Substitutions in a nanobody against ribosomal protein bL21

A phenylalanine on one of its strands is the most distinctive residue of this site on the large ribosomal subunit protein bL21. Its ring lies among aliphatic side chains, near a strand bearing lysines and a glutamine. The binder was a 121-residue nanobody, numbered here sequentially along the chain rather than by an antibody scheme.

Target: MYAIIKTGGKQIKVEEGQTVYIEKLAAEAGETVTFEDVLFVGGDNVKVGNPTVEGATVTAKVEKQGRAKKITVFRYKPKKNVHKKQGHRQPYTKVTIEKINA

Starting nanobody: QVQLVESGGGLVQAGGSLRLSCAASGFTSSILIMHWYRQAPGKEREWVAAIATRNGGTHYADSVKGRFTISRDNAKNTVYLQMNSLKPEDTAVYYCNVFVDEGEGLVTNYWGQGTQVTVSA

Predicted starting complex, target first:
Amino acid sequence: MYAIIKTGGKQIKVEEGQTVYIEKLAAEAGETVTFEDVLFVGGDNVKVGNPTVEGATVTAKVEKQGRAKKITVFRYKPKKNVHKKQGHRQPYTKVTIEKINA
Amino acid sequence: QVQLVESGGGLVQAGGSLRLSCAASGFTSSILIMHWYRQAPGKEREWVAAIATRNGGTHYADSVKGRFTISRDNAKNTVYLQMNSLKPEDTAVYYCNVFVDEGEGLVTNYWGQGTQVTVSA
């Protein structure tokens, strides 16, 4: 059984027990979070969202907050806030999927 | 980078049959699920049927169970919807939709342009 959830503007395929890296959530390590935007549940009992599967949720435990490994190309100091090209470390939340409640 | 082309729509009398096709091209090996949706005039789009590409598992909305059959030709990356015992209430634009695994858990959905099905009394 798997689910497709929408979080942080992205659609992510998840399975129970899986560890995934998603867009940063405002949550602390050890906290349980609930995803309510479930678009699809696959496996033996398929449920299709219109646009979400009503009453379906995915719960996950926050493992840590982090940033992607830094890829730094030292070229110049930024002077403008409207254009960011380099040196960015994308924040993420590492979670372990606990339960797909469909 | 997946394109979907539906075909097979048309005008049919109640009790008749039609077979819809949806041909997928592009990165078709990453397709997880192929679906049919429909939208009748003045109504919201509703899901009709789905087929998983890996195990061929099928699922249907209650309103079409026993009348519609979804199937897939893996060699052609084509999904079909065999529609039997058609009713005027089945009149809608039928859309193909797929969920594609882009890698690293990312999923994108793609829609076709739709094919009209009209069931006359």
């Amino acid at each position: 059984m798997y689910a497709i959830i929408k979080t942080g503007g992205k659609q992510i395929k998840v399975e129970e027990g899986q560890t995934v890296y998603i867009e940063k959530l405002a949550a602390e390590a050890g906290e349980t979070v609930t995803f309510e935007d479930v678009l699809f549940v696959g496996g033996d009992n398929v449920k299709v969202g219109n646009p979400t599967v009503e009453g379906a949720t995915v719960t996950a435990k926050v493992e840590k907050q982090g940033r992607a490994k830094k890829i730094t190309v030292f070229r110049y100091k930024p002077k403008k806030n409207v254009h960011k090209k380099q040196g960015h470390r994308q924040p993420y939340t590492k979670v372990t999927i606990e339960k797909i409640n469909a | 980078q997946v394109q979907l082309v539906e075909s097979g729509g048309g005008l049919v009398q109640a009790g008749g049959s039609l077979r819809l096709s949806c041909a997928a091209s592009g990165f078709t090996s990453s397709i997880l699920i192929m679906h049919w949706y429909r939208q009748a005039p003045g109504k919201e789009r509703e899901w009709v049927a789905a087929i998983a590409t890996r195990n061929g598992g099928t699922h249907y909305a209650d309103s079409v169970k026993g009348r519609f059959t979804i199937s897939r030709d893996n060699a052609k990356n084509t999904v079909y919807l065999q529609m039997n015992s058609l009713k005027p209430e089945d009149t809608a634009v039928y859309y193909c939709n797929v969920f594609v695994d882009e890698g690293e858990g990312l999923v994108t959905n793609y829609w076709g342009q739709g094919t009209q099905v009209t069931v006359s009394a």

All structures and binding effects here were predicted by computer, not measured in a lab.

At the start, the binder's I33 and H35 in CDR1 and F99 in CDR3 surrounded that phenylalanine, target F40. Binder W47 and H59 rested against target V48 and V46, while G105 and V107 in CDR3 made backbone hydrogen bonds with target K13 and Q11. Each design was built on, and compared with, the best one so far, the incumbent.

1. There was reason to expect that I33→K made binding much weaker. The isoleucine in CDR1 had lain against target F40, and with lysine the nanobody could not be placed reliably. A charged, flexible side chain was probably a poor replacement for a compact hydrophobic one beside that ring.

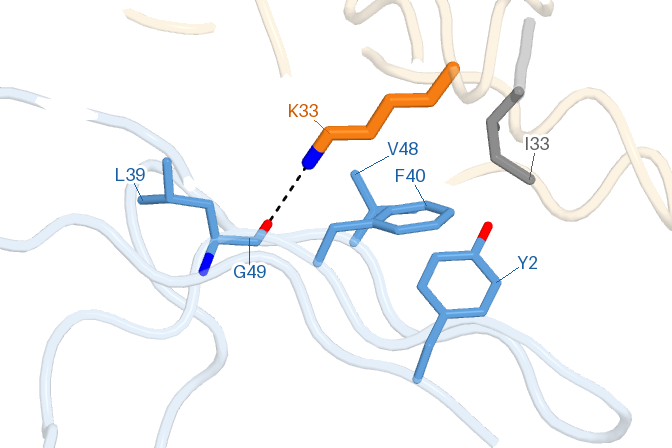
I33→K near target F40, L39 and V48, with the old side chain in gray, the new one in orange and the target's residues in blue. The close-ups each come from a single predicted structure, whose polar contacts are dashed; the text follows the consensus of the predictions, so the two can differ.

2. The model suggested that I33→V + A50→E left affinity lower than before. Valine shortened the side chain facing target F40, while glutamate put a charge in CDR2 where alanine had just grazed target V48. No dependable complex emerged. The charge looked the likelier culprit, but this pair could not separate the two.

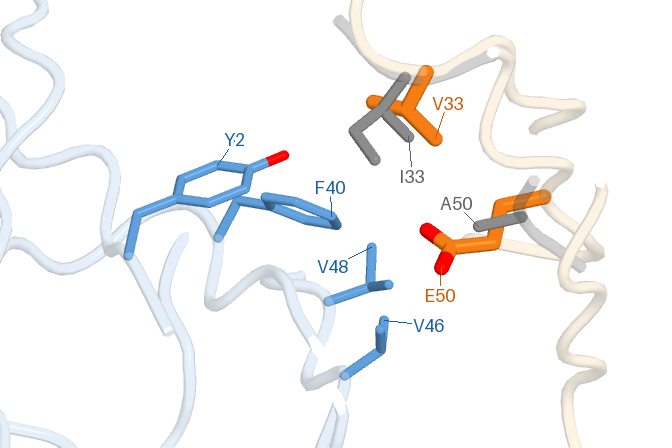
I33→V + A50→E with target F40, V46 and V48.

3. Following F99→T + L106→D, the complex showed impaired predicted binding. Binder F99 had covered target I4 and F40, whereas L106 had only brushed target K10, Q11 and I12. The new binding mode was uncertain. Losing the large ring may have cost more than an aspartate near K10 could repay.

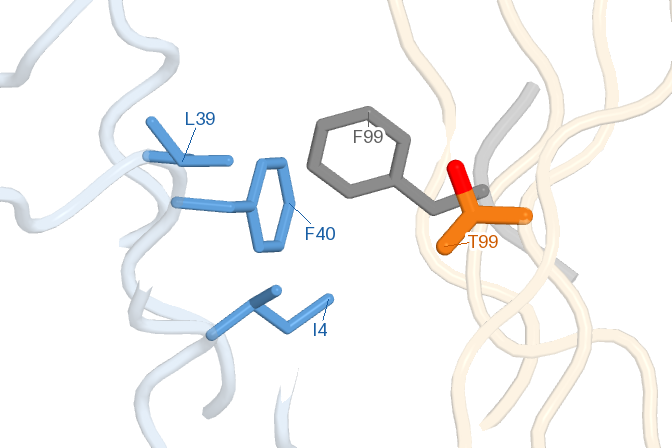
F99→T with target I4, L39 and F40.

4. There was reason to expect much weaker binding from F99→G + L106→Q. Glycine removed the side chain over target I4 and F40 altogether, and glutamine made the light contact at 106 polar. The model found no trustworthy arrangement. An empty hydrophobic space and a floppier CDR3 were plausible causes, though neither substitution was tested alone.

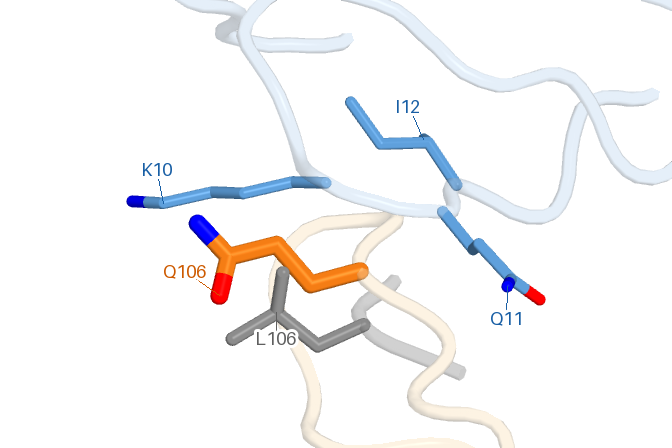
L106→Q beside target K10, Q11 and I12.

5. The model suggested that N109→L left affinity about where it was. The CDR3 asparagine had scarcely reached target Q11, and leucine settled against it. Extra nonpolar contact with a polar side chain apparently offered little, and the starting nanobody remained the incumbent.

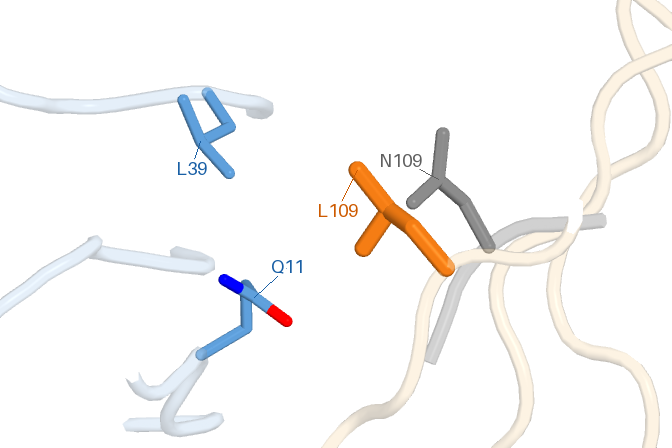
N109→L with target Q11 and L39.

6. Following A50→E, predicted binding was severely impaired. The alanine had sat at the edge of target V48, and glutamate left the docking unresolved. There was probably little room for a long acid against this nonpolar patch. This substitution alone could account for the loss in design 2, although the contacts did not explain why that pair fared less badly.

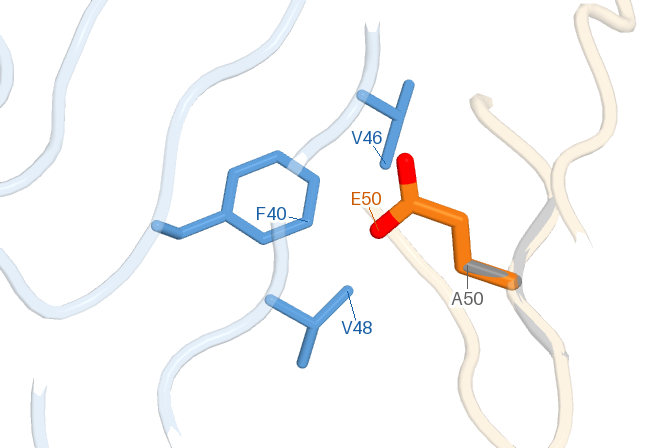
A50→E, laid onto the earlier design's pose, with target F40, V46 and V48.

7. There was reason to expect that F99→L + L106→F weakened binding greatly. The ring against target I4 and F40 became a smaller aliphatic group, and the marginal contact along target K10 to I12 gained a ring. No convincing complex resulted. Keeping both positions hydrophobic was not enough, which suggested that shape mattered at one or both.

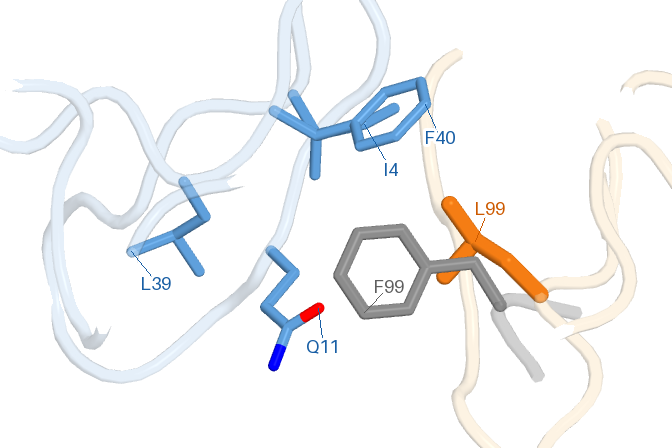
F99→L with target I4, L39 and F40.

8. The model suggested that D101→L + N109→D left affinity higher than before. In CDR3, the salt bridge from D101 to target K13 gave way to leucine lying against that lysine, while D109 hydrogen-bonded to target Q11, which asparagine had hardly met. Lysine has a long hydrocarbon stem, and covering it can be worth as much as an exposed ion pair. Either substitution could have supplied the gain, and both went into the new incumbent.

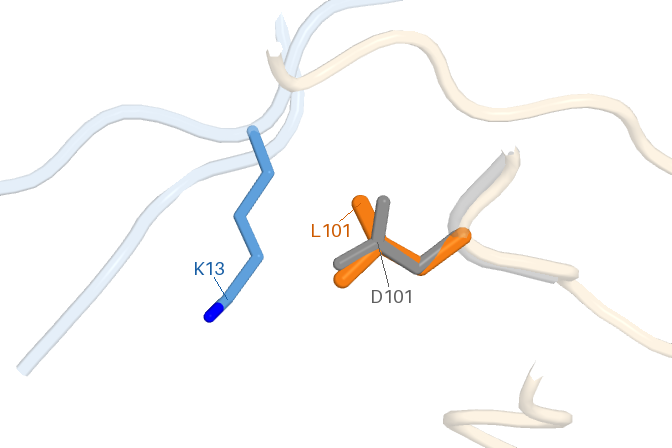
D101→L beside target K13.

9. Following V107→S + D109→Q, the complex showed sharply impaired predicted binding. Binder V107 had touched target I4, Q11 and K13 while its backbone bonded to Q11, and D109 had held the new hydrogen bond. The variant had no reliable placement. Serine offered less hydrophobic surface and glutamine changed the reach and charge at 109, so either might have loosened CDR3.

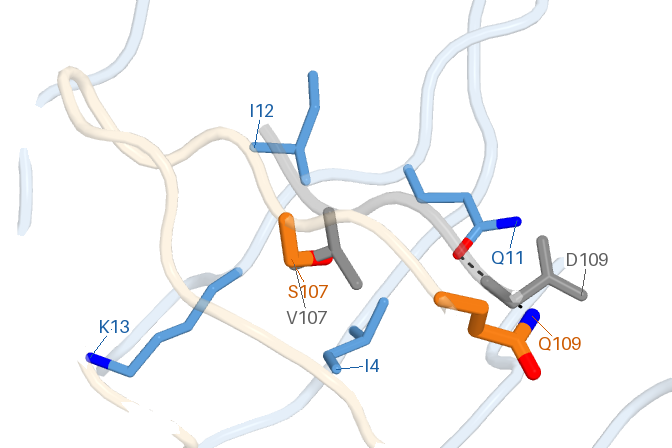
V107→S + D109→Q with target I4, Q11, I12 and K13.

10. There was reason to expect that G105→Y made binding stronger. Glycine had offered only a backbone hydrogen bond with target K13. Tyrosine kept it, laid its ring against target I12 and V20, and hydrogen-bonded to the backbone of target Y21. Binder V107 also gained contact with I12, although framework Y37 lost a hydrogen bond to the backbone of target G49. A ring with a polar tip seemed well suited to hydrophobic surface bordered by accessible backbone. This became the incumbent.

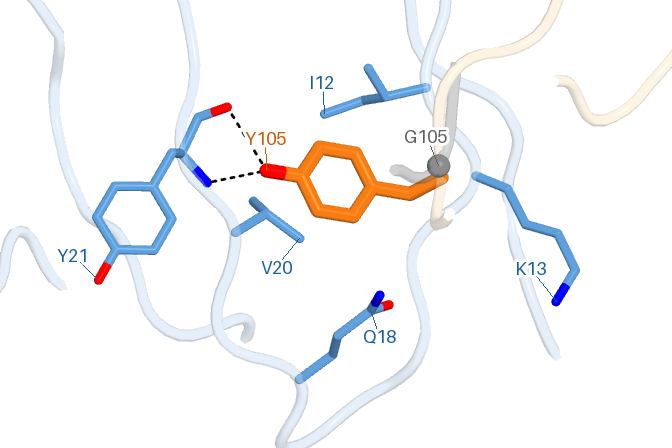
G105→Y with target I12, K13, V20 and Y21.

11. The model suggested that H35→L + Y105→V left affinity far lower. Binder H35 had rested on target F40, and Y105 had spanned target I12 and V20 to reach Y21. The resulting pose was too uncertain to read. Valine lacked tyrosine's length and hydroxyl, a plausible source of the loss, but leucine's share was unknown.

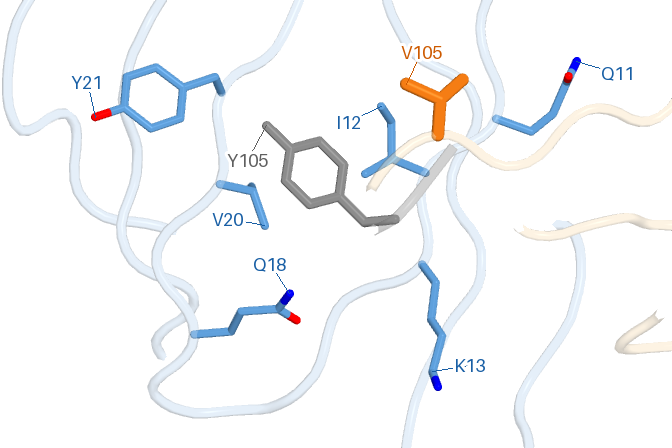
Y105→V with target I12, K13, V20 and Y21.

12. Following L106→I + V107→L, predicted binding was badly impaired. In the incumbent, L106 leaned on target K10 and V107 nestled among target I4, Q11, I12 and K13. Neither contact could be assessed afterwards, as no firm pose emerged. These conservative substitutions moved the side-chain branch points, perhaps spoiling a close fit beside the paired backbones.

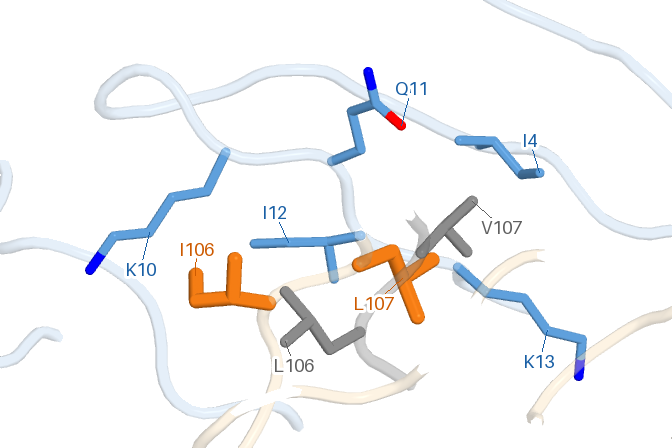
L106→I + V107→L with target I4 and K10 through K13.

13. There was reason to expect that V107→S made binding much weaker. The model no longer docked the nanobody with confidence. Serine could in principle make the same backbone bonds to target Q11, so the loss pointed to valine's side chain, which covered target I4 and I12 and favors an extended backbone. It may also have been enough to explain design 9.

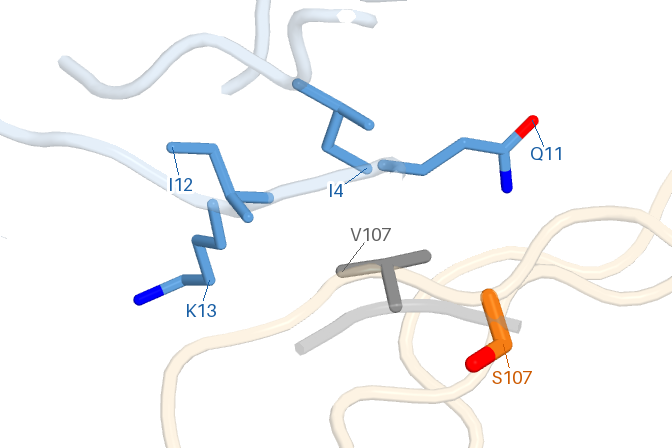
V107→S, laid onto the earlier design's pose, with target I4, Q11, I12 and K13.

14. The model suggested that L101→F + T108→S left affinity far below the incumbent's. Binder L101 had lain along target K13, and T108 had only skimmed target Q11. No credible complex was obtained. A rigid ring might have crowded the lysine, or serine might have supported the CDR3 conformation less well, but the contacts did not settle it.

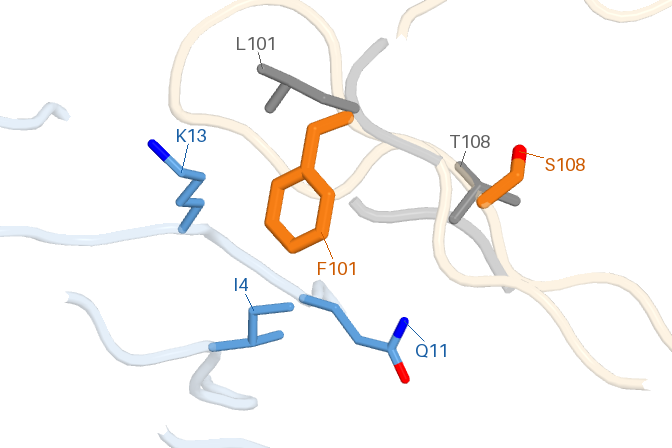
L101→F + T108→S, laid onto the earlier design's pose, with target I4, Q11 and K13.

15. Following I33→V + H35→I, the complex showed greatly improved predicted binding. Valine kept the contact with target F40, while position 35 shifted from F40 to target V48. The hydrogen bond from binder Y37 to the backbone of target G49 returned. Replacing a polar ring and trimming its neighbor may have let CDR1 sit more snugly on this hydrophobic patch. The credit belonged to the pair, and both were carried into the new incumbent.

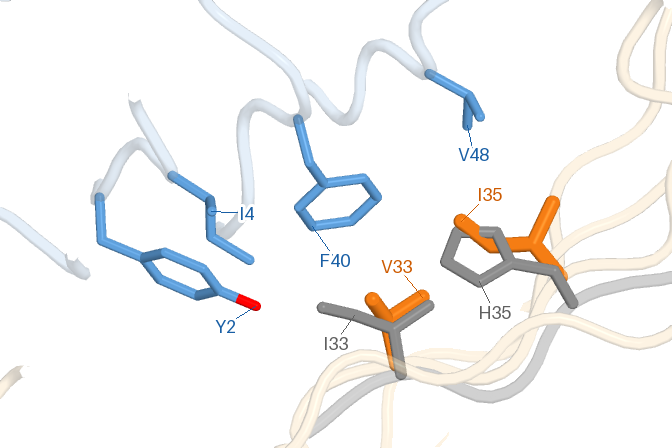
I33→V + H35→I with target I4, F40 and V48.

16. There was reason to expect much weaker binding from F99→Y. The phenylalanine now sat against target I4 and L39, and adding just a hydroxyl left the complex poorly defined. That oxygen probably lacked room or a hydrogen-bond partner. Together with the earlier paired substitutions to threonine, glycine and leucine, this suggested a space closely matched to phenylalanine.

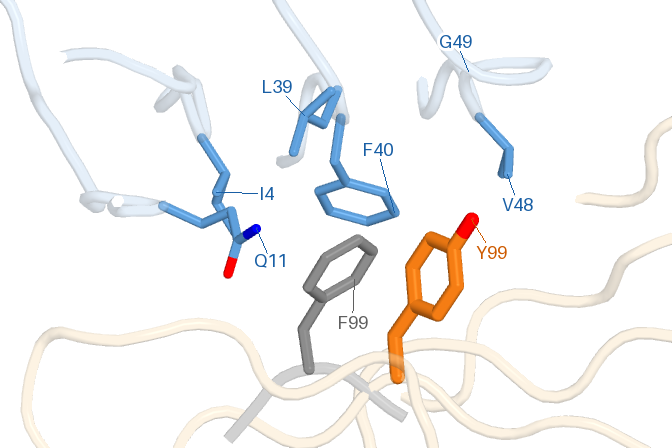
F99→Y with target I4, L39, F40 and V48.

17. The model suggested that I35→F + Y105→I left affinity much lower than before. A bulky ring replaced the isoleucine against target V48, while position 105 lost the ring over target I12 and V20 and the hydroxyl that could reach Y21. No reliable pose was found. Crowding at 35 and lost reach at 105 were both reasonable explanations.

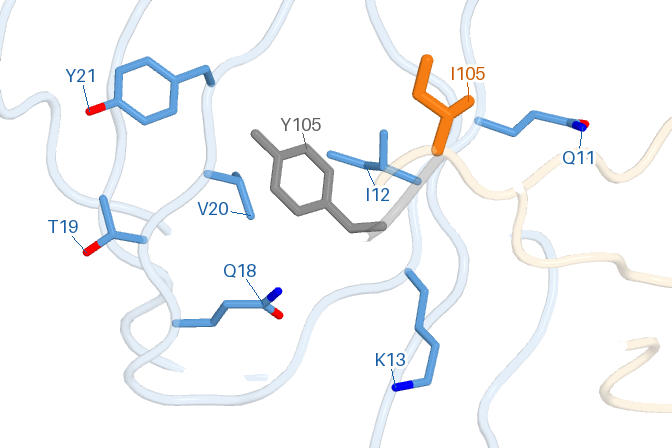
Y105→I, laid onto the earlier design's pose, with target I12, K13, V20 and Y21.

18. Following L32→A + L101→S, predicted binding was impaired. Both leucines, one in CDR1 and one in CDR3, had lain against target K13. Alanine only brushed target Y2, and serine made no lasting contact. Binder I35 gained contact with target F40, but V107 lost one of its hydrogen bonds to target Q11. Uncovering the lysine's stem was the likely cost.

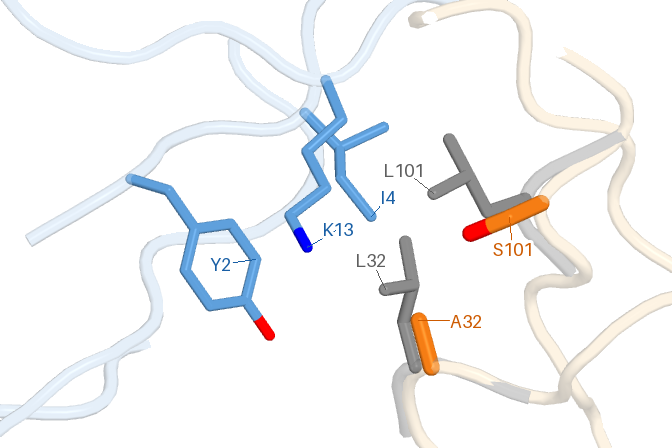
L32→A + L101→S with target Y2, I4 and K13.

The best overall was design 15, carrying I33→V + H35→I + D101→L + G105→Y + N109→D. It had a confidently modelled interface and was predicted to bind far better than the starting nanobody.

Final nanobody: QVQLVESGGGLVQAGGSLRLSCAASGFTSSILVMIWYRQAPGKEREWVAAIATRNGGTHYADSVKGRFTISRDNAKNTVYLQMNSLKPEDTAVYYCNVFVLEGEYLVTDYWGQGTQVTVSA

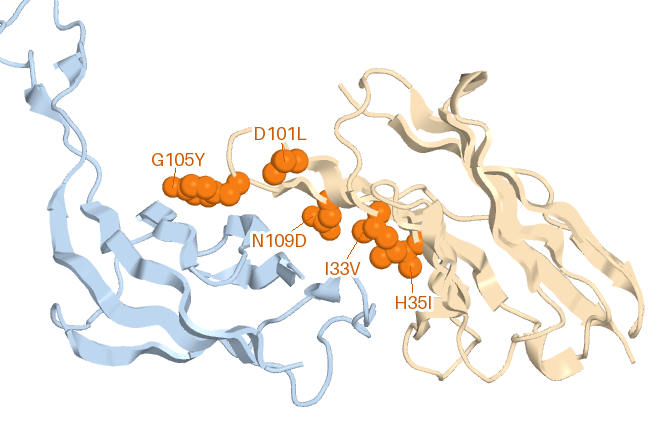
The whole final complex, with the target in pale blue, the binder in pale orange and the side chains that differ from the start as orange spheres.

For this target, the predictions favored closely fitted hydrophobic side chains over its I4, L39, F40 and V48. On the binder, that meant valine at 33 together with isoleucine at 35, and phenylalanine at 99. Binder W47 and H59 covered target V48 and V46, with Y37 and W47 hydrogen-bonding to target G49 and N50, though these positions were never varied.

They also favored CDR3 pairing its backbone with target Q11 and K13, supported by valine at 107 and by a tyrosine at 105 that reached target I12, V20 and Y21. The best design had leucines at 32 and 101 against target K13, leucine at 106 against K10 and aspartate at 109 bonded to Q11, although the evidence for those residues came from pairs. The clearest things to avoid, each tested alone, were lysine at 33, glutamate at 50, tyrosine at 99 and serine at 107, all of which put charge or a hydroxyl against the target's hydrophobic surface.